Substitutions in a minibinder against a RelE/ParE family toxin

The target was a type II toxin-antitoxin system RelE/ParE family toxin from Actinomycetes: MSAEGGWAEQRREAALVHEQRLREKQAGETARARVLVEDFLVRARAQGVEPEPLLARDYSGGGPYRTGLRGWYVRANRSAAIGEDGEFYVLTVAGGLVARLRGSRPEPSDPPITLGKGGRDGESIDLRDALARVVPES

The starting design was a three-helix minibinder of 71 residues: EVERLRREAARLIRRVDRAVERRLRRGRPLSPDEAEYVGSVAWFFQYAFLRGDPEVYRLAIEYLREFLESQ

Predicted starting complex, target first:
């Protein structure tokens, strides 16, 4: 009865192990990035920079989708944002159907210290600089 | 190159989306474990996209292909 479920469970567990290893590998970077995000939130609130509703899109052309989140886009292409909750979100998602299976609200992501590194259309920018463009550092 | 890997992963994601839609139309949605697996692979893609990490793109591609082969 559950032989197919056993296979799927084993694949799910294998993927989670890799995910955990990546999170551990990047923990120091994530910690530094979170400090920058926390400082950004303080500045945004102090300067009265209003959050806006966040929309998501997928790579297959689906969207935009309402996320139920409010926050600040940190890339011109609106692919990433800081939420009011202080979490980092990727708003260009893999497959709109996959998003529907897991719910309409995107999950928080660990923020990187450098955004879009290595891509032609996603030129790298330091997180500090991206945040400063939204709310300048005093 | 990282951009080539990104394009390949995106193409595979589209194939997975079509496979999931086909199952839904036939009344056979993904099991909870399958949905979690696909969700983790989407996370790997987002991780690689944010950081420009070719090794993680290759991991995502491998997992996407494995899912498609299981269909």
């Amino acid at each position: 009865m559950s032989a197919e479920g056993g296979w799927a469970e084993q694949r799910r567990e294998a993927a989670l192990v890799h995910e955990q290893r990546l999170r551990e590998k990047q923990a120091g970077e994530t910690a530094r990035a979170r400090v920058l995000v926390e400082d950004f939130l303080v500045r945004a609130r102090a300067q009265g920079v209003e959050p806006e509703p966040l929309l998501a899109r997928d790579y297959s052309g689906g969207g935009p989708y309402r996320t139920g989140l409010r926050g600040w886009y940190v890339r011109a292409n609106r692919s990433a944002a800081i939420g009011e909750d202080g979490e980092f979100y990727v708003l260009t998602v893999a497959g709109g159907l996959v998003a529907r299976l897991r719910g309409s609200r995107p999950e928080p992501s660990d923020p990187p210290i450098t955004l879009g590194k290595g891509g032609r259309d996603g030129e790298s920018i330091d997180l500090r600089d991206a945040l400063a463009r939204v709310v300048p550092e005093s | 190159e990282v951009e080539r890997l990104r394009r390949e992963a995106a193409r595979l994601i589209r194939r997975v989306d079509r496979a999931v839609e086909r199952r839904l139309r036939r009344g056979r949605p993904l099991s909870p474990d399958e949905a979690e697996y696909v969700g983790s692979v989407a996370w790997f893609f987002q991780y690689a996209f944010l950081r420009g990490d070719p090794e993680v793109y290759r991991l995502a591609i491998e997992y996407l292909r494995e899912f498609l082969e299981s269909q």

One side of the site was a long target helix, presenting residues from Trp7 to Glu29. The other comprised the strand residues Phe88 and Val90, loops bearing Tyr59 and Pro112, and a short helix around Leu97. The binder laid its second helix across both, with its first helix near target Ala94 and Leu97 and its third along the long target helix. Nothing was measured at the bench; all structures and effects on binding were computed.

The first mutant, Q46F/L50F/V56W, was predicted to bind far more poorly than the starting design, which remained the incumbent. Binder Leu50 had rested against target Phe88, Val90, Pro112 and Leu115, Val56 had met target Leu22, and Gln46 had only grazed the surface. The mutant could not be placed reliably on the target. Three aromatic replacements may have crowded the interface, but there were no dependable contacts to show it.

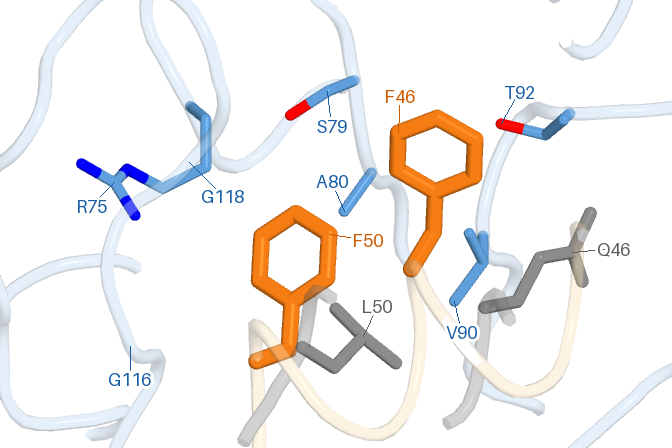
L50F and Q46F, with old side chains in gray, new ones in orange and target residues, including Ser79, Val90, Thr92 and Gly116, in blue. Only one of the repeated predictions is pictured each time, with dashes for its possible hydrogen bonds; the text counts only contacts that most of the models share.

I13L/D17E/L50V was expected to bind more tightly and became the incumbent. Binder Leu13 touched target Ala94 as isoleucine had. Where Asp17 had scarcely reached the target, the longer Glu17 met Ala94 and hydrogen-bonded to the Gly95 backbone. Val50 gave up target Leu115 but retained Phe88, Val90, Pro112 and the backbone hydrogen bond to Gly116. The extra reach at position 17 may have helped, though no single substitution could be credited.

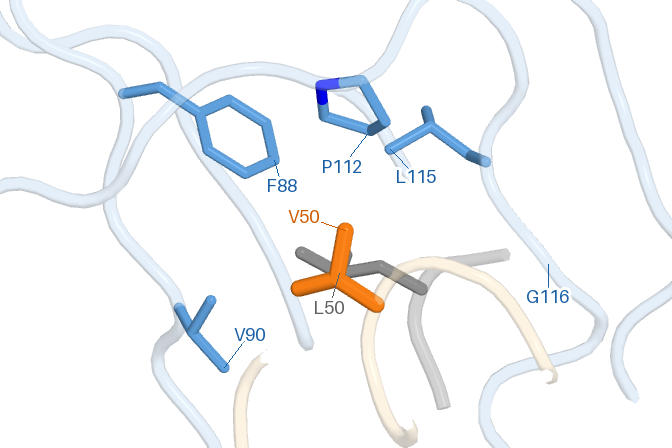
L50V among target Phe88, Val90, Pro112, Leu115 and Gly116.

In the model, S40L appeared to improve binding, and it was carried forward. Binder Ser40, in the second helix, had touched target Ala15 and hydrogen-bonded to Glu19. Leucine gave up that bond but lay against Ala15, Leu16 and Glu19. Covering this largely nonpolar patch, probably including the glutamate's methylenes, seemed worth more than the polar contact.

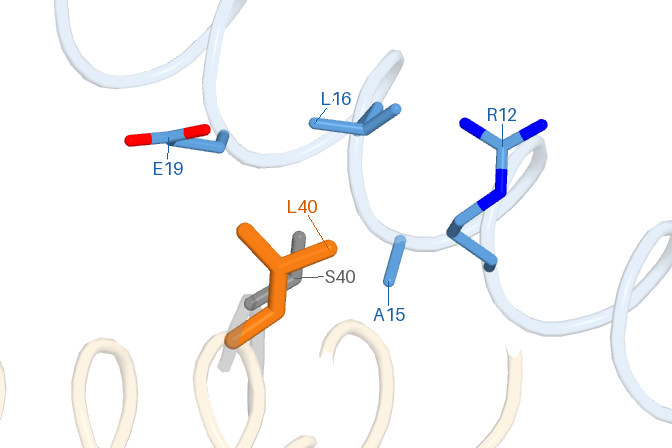
S40L beside target Arg12, Ala15, Leu16 and Glu19.

Weaker binding was computed for E17D/W43Y/V50L, and the incumbent stood. Binder Glu17, which now lay near the like-charged target Asp58, gave way to an aspartate that bonded to the Leu97 backbone and paired with Arg100. Against those apparent gains, Tyr43 lost the tryptophan's contact with target Leu22, and Leu50 lacked the backbone bond to Gly116. Either loss might have mattered, although leucine had allowed that bond in the starting design.

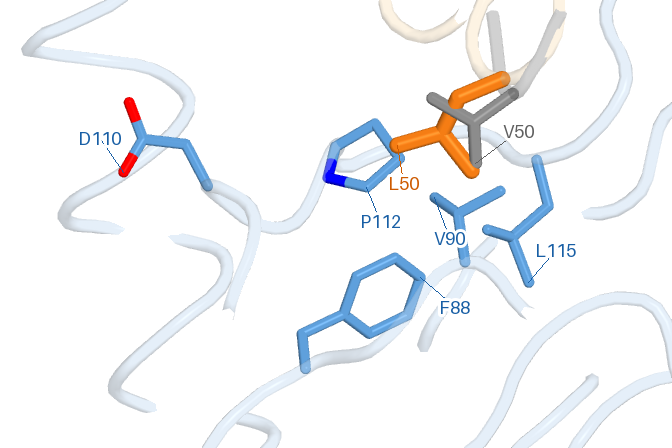
V50L with target Phe88, Val90, Asp110, Pro112 and Leu115.

For R51Y, predicted binding deteriorated relative to the incumbent, so arginine stayed. Binder Arg51, at the end of the second helix, had leaned on target Pro112 and hydrogen-bonded to the Asp110 backbone. Tyrosine kept Pro112 and added Gln26 and a backbone bond to Lys117, but the Asp110 bond disappeared, as did the contact between binder Leu40 and target Glu19. The new interactions apparently did not repay those losses.

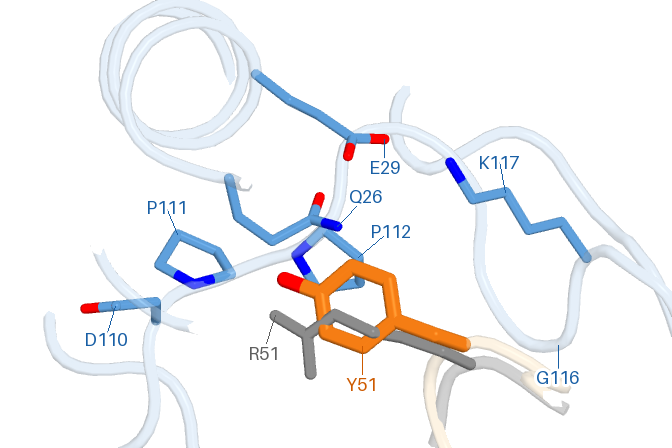
R51Y near target Gln26, Asp110, Pro112 and Lys117.

With Y37D/Q46F/Y63V, binding was predicted to be comparable, and the incumbent was retained. Binder Asp37 formed a salt bridge with target Arg11 but lost the tyrosine's contacts with Trp7 and Ala15. Phe46 traded a hydrogen bond to the target Thr92 backbone for packing along Thr92, Val93 and Ala94, while Val63 touched His18 in place of Ala15. With the first helix's contacts also rearranged, gains and losses may have cancelled.

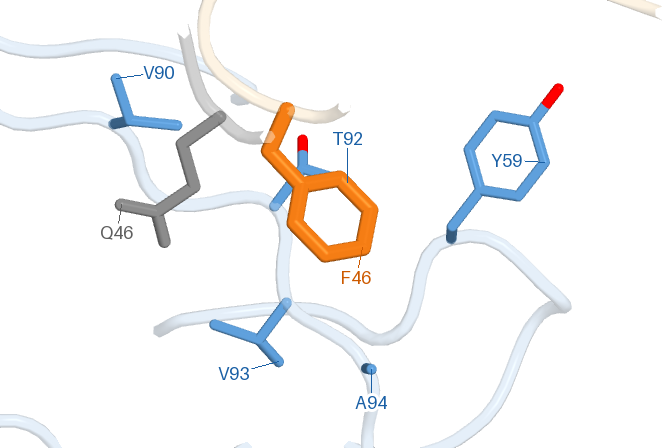
Q46F beside target Tyr59, Val90, Thr92, Val93 and Ala94.

The R28E mutant was expected to bind about as tightly as the incumbent and was not kept. Position 28 sat in a binder loop, and neither side chain made lasting contact with the target, which probably explained why reversing the charge mattered so little.

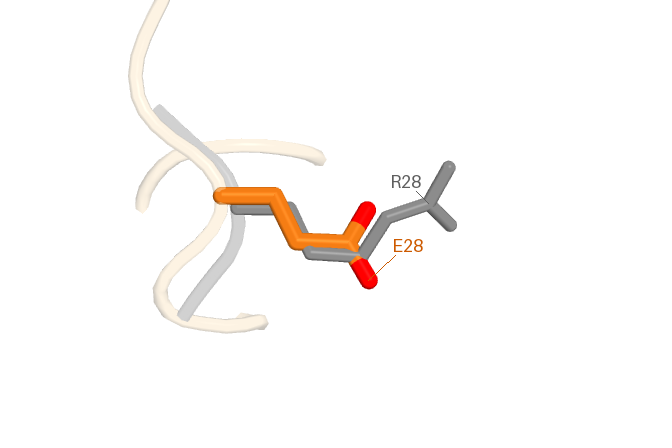
R28E, with no target residue near enough to be drawn.

As modelled, Q46K/P54E/S70H left the design better at binding, and all three substitutions entered the incumbent. Binder Lys46 lay against target Val90, giving up the glutamine's contact with Tyr59 and its bond to Thr92. In the third helix, His70 met target Trp7 as serine had, and position 54 still had no steady partner. Histidine might have covered the indole better, or replacing proline might have altered the helix, but the contacts did not settle the cause.

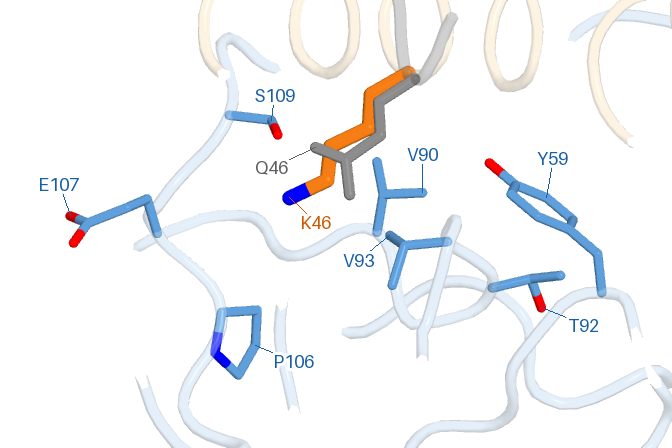
Q46K with target Tyr59, Val90, Thr92 and Glu107.

The calculation for L24Y/V38F/F45V gave weaker binding, and the mutant was set aside. Binder positions 24 and 38 had been clear of the interface, and their new rings only brushed target Leu101 and Val98, respectively. Val45 still touched target Tyr59, though presumably over less area than phenylalanine had. That, or disturbed packing within the binder, could have outweighed new contacts with target Trp7.

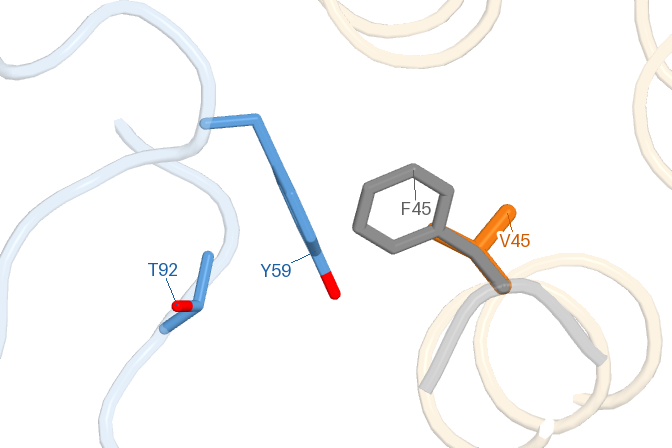
F45V beside target Tyr59 and Thr92.

Relative to the incumbent, predicted binding fell sharply for A10F/L40F/F49L, which was dropped. Binder position 10 remained against target Tyr59, but Phe40 lost Leu16, and Leu49 touched Thr92 where phenylalanine had covered Ser79 and Val90. Target Arg12 also lost its packing with binder Asp33 and Tyr37 and its salt bridge to Glu36. A ring at position 40 may have wedged the helices apart, although the other substitutions could have contributed.

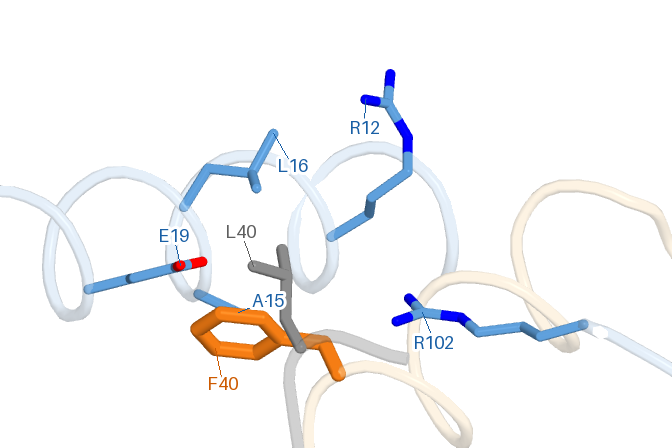
L40F among target Arg12, Ala15, Leu16, Glu19 and Arg102.

With A10K/E34R/E36R, binding was expected to be poorer, and nothing was carried forward. Binder Lys10 kept the contact with target Tyr59, and Arg34 reached Trp7. Arg36 still lay against target Arg12, but a like charge now replaced the salt bridge. Added positive charge probably suited this arginine-rich stretch of the target badly.

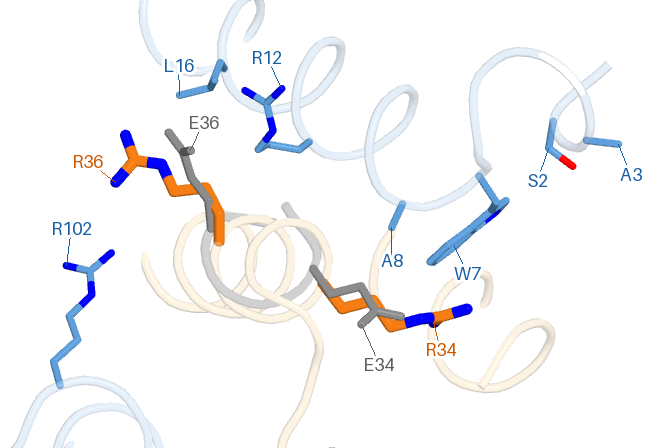
E36R and E34R near target Trp7, Ala8, Arg12 and Arg102.

E34Y/Y37F/V50A was predicted to hold the target about as tightly as the incumbent, which stayed. Binder Tyr34 spread over target Glu4, Trp7 and Ala8, where glutamate had only skimmed Ala8. Phe37 preserved the tyrosine's contacts, suggesting that the hydroxyl was dispensable. Ala50 lost target Val90 but kept Phe88, Pro112 and the Gly116 backbone bond, so a gain at one end of the helix may have offset a loss at the other.

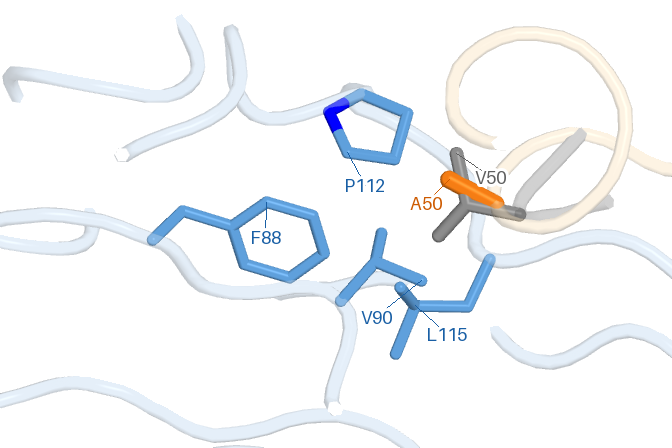
V50A with target Phe88, Val90, Pro112 and Leu115.

In the model, L13W/E36L/Y37F seemed neither better nor worse at binding, and it was not adopted. Binder Trp13 met target Ala94 instead of Tyr59, and Phe37 again lay on target Arg11, Arg12 and Ala15. Leu36 stayed against Arg12 without a salt bridge. That bridge was therefore perhaps dispensable, or compensated for here.

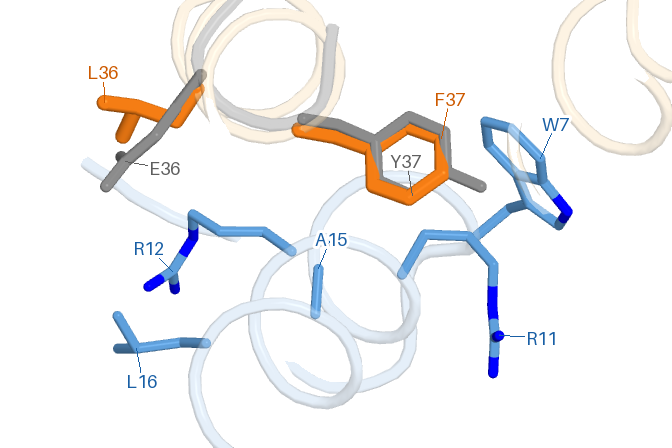
Y37F and E36L beside target Trp7, Arg11, Arg12, Ala15 and Leu16.

Much weaker binding was computed for L13F/E17V/L40R, leaving the incumbent in place. Binder position 13 again moved from target Tyr59 to Ala94, and Val17 settled on Leu97, which glutamate had only grazed. Arg40 retained target Ala15 and Leu16 and formed a salt bridge with Glu19. These contacts did not explain so large a decline; the cost of burying a bulky charged group at position 40 was one possibility.

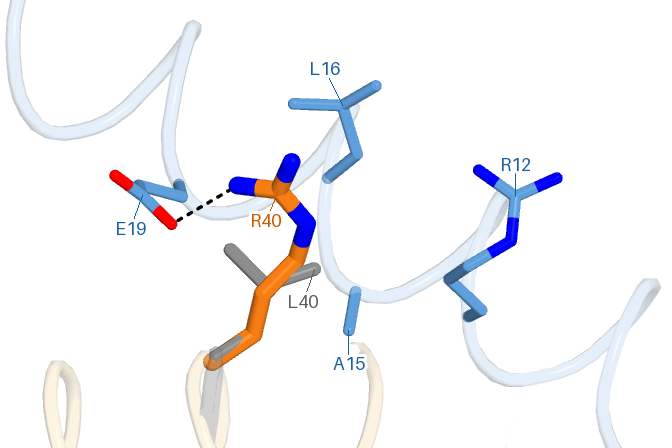
L40R facing target Arg12, Ala15, Leu16 and Glu19.

For R51H/E66Y/F67V, modelled binding declined against the incumbent, and the mutant was discarded. Like the earlier tyrosine, binder His51 touched target Gln26 and Pro112 but lacked the bond to Asp110. Tyr66 exchanged a salt bridge with target Arg11 for packing against Trp7 and Arg11, and Val67 offered Trp7 a smaller side chain. The result was consistent with a role for the Asp110 bond, without isolating it.

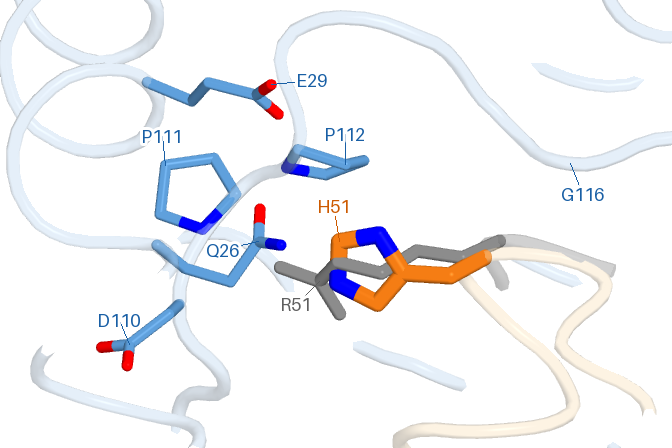
R51H near target Gln26, Glu29, Asp110 and Pro112.

With E17D/L40Q/F67K, binding was predicted to be far poorer, and the incumbent held. Binder Glu17 had been marginal, but Leu40 had covered target Ala15, Leu16 and Glu19, and Phe67 had rested on Trp7. No trustworthy bound arrangement emerged for the mutant, so the loss of two hydrophobic side chains remained only a plausible explanation.

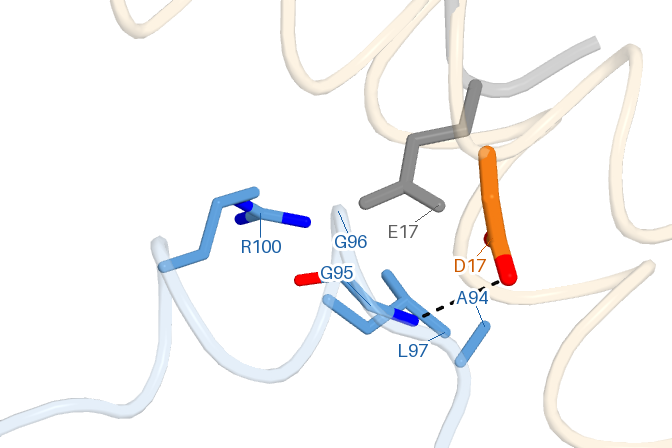
E17D with target Ala94, Gly95, Gly96, Leu97 and Arg100.

The best design overall carried I13L/D17E/S40L/Q46K/L50V/P54E/S70H and was predicted to bind far better than the start, with a confidently modelled interface: EVERLRREAARLLRRVERAVERRLRRGRPLSPDEAEYVGLVAWFFKYAFVRGDEEVYRLAIEYLREFLEHQ

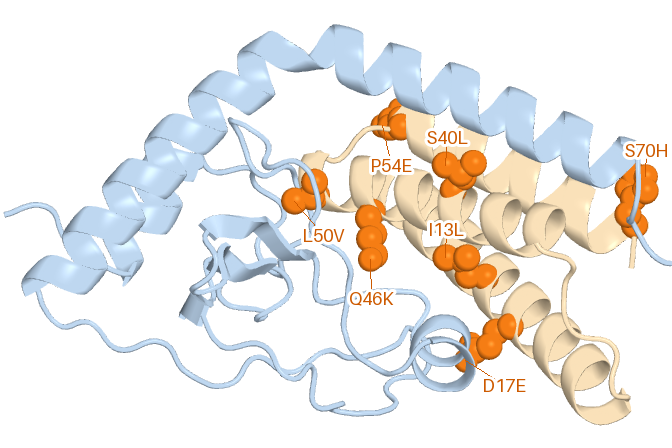
The final complex, with the target pale blue, the binder pale orange and side chains that differ from the start as orange spheres.

The predictions favored an interface carried by the binder's second helix. The clearest preferences, each isolated by a single substitution, were leucine at 40, against target Ala15, Leu16 and Glu19, and arginine at 51, reaching the target Asp110 backbone. Around them, binder aromatics at 37, 43, 44 and 47 lined the long target helix, although 44 and 47 were never varied. Binder Phe45 met target Tyr59, Lys46 and Phe49 met Val90, and a compact aliphatic residue at 50 suited the patch at Phe88 and Pro112. At the edges, binder Phe67 and His70 covered target Trp7, while acids at 21, 33, 36 and 66 paired with target arginines.

The predictions disfavored tyrosine at binder position 51. Less certainly, because these came with other substitutions, they argued against histidine there, aromatic or long polar residues at 40, positive charge facing target Arg12, smaller replacements for the aromatics at 43, 45, 49 and 67, and adding rings at 46, 50 and 56 together.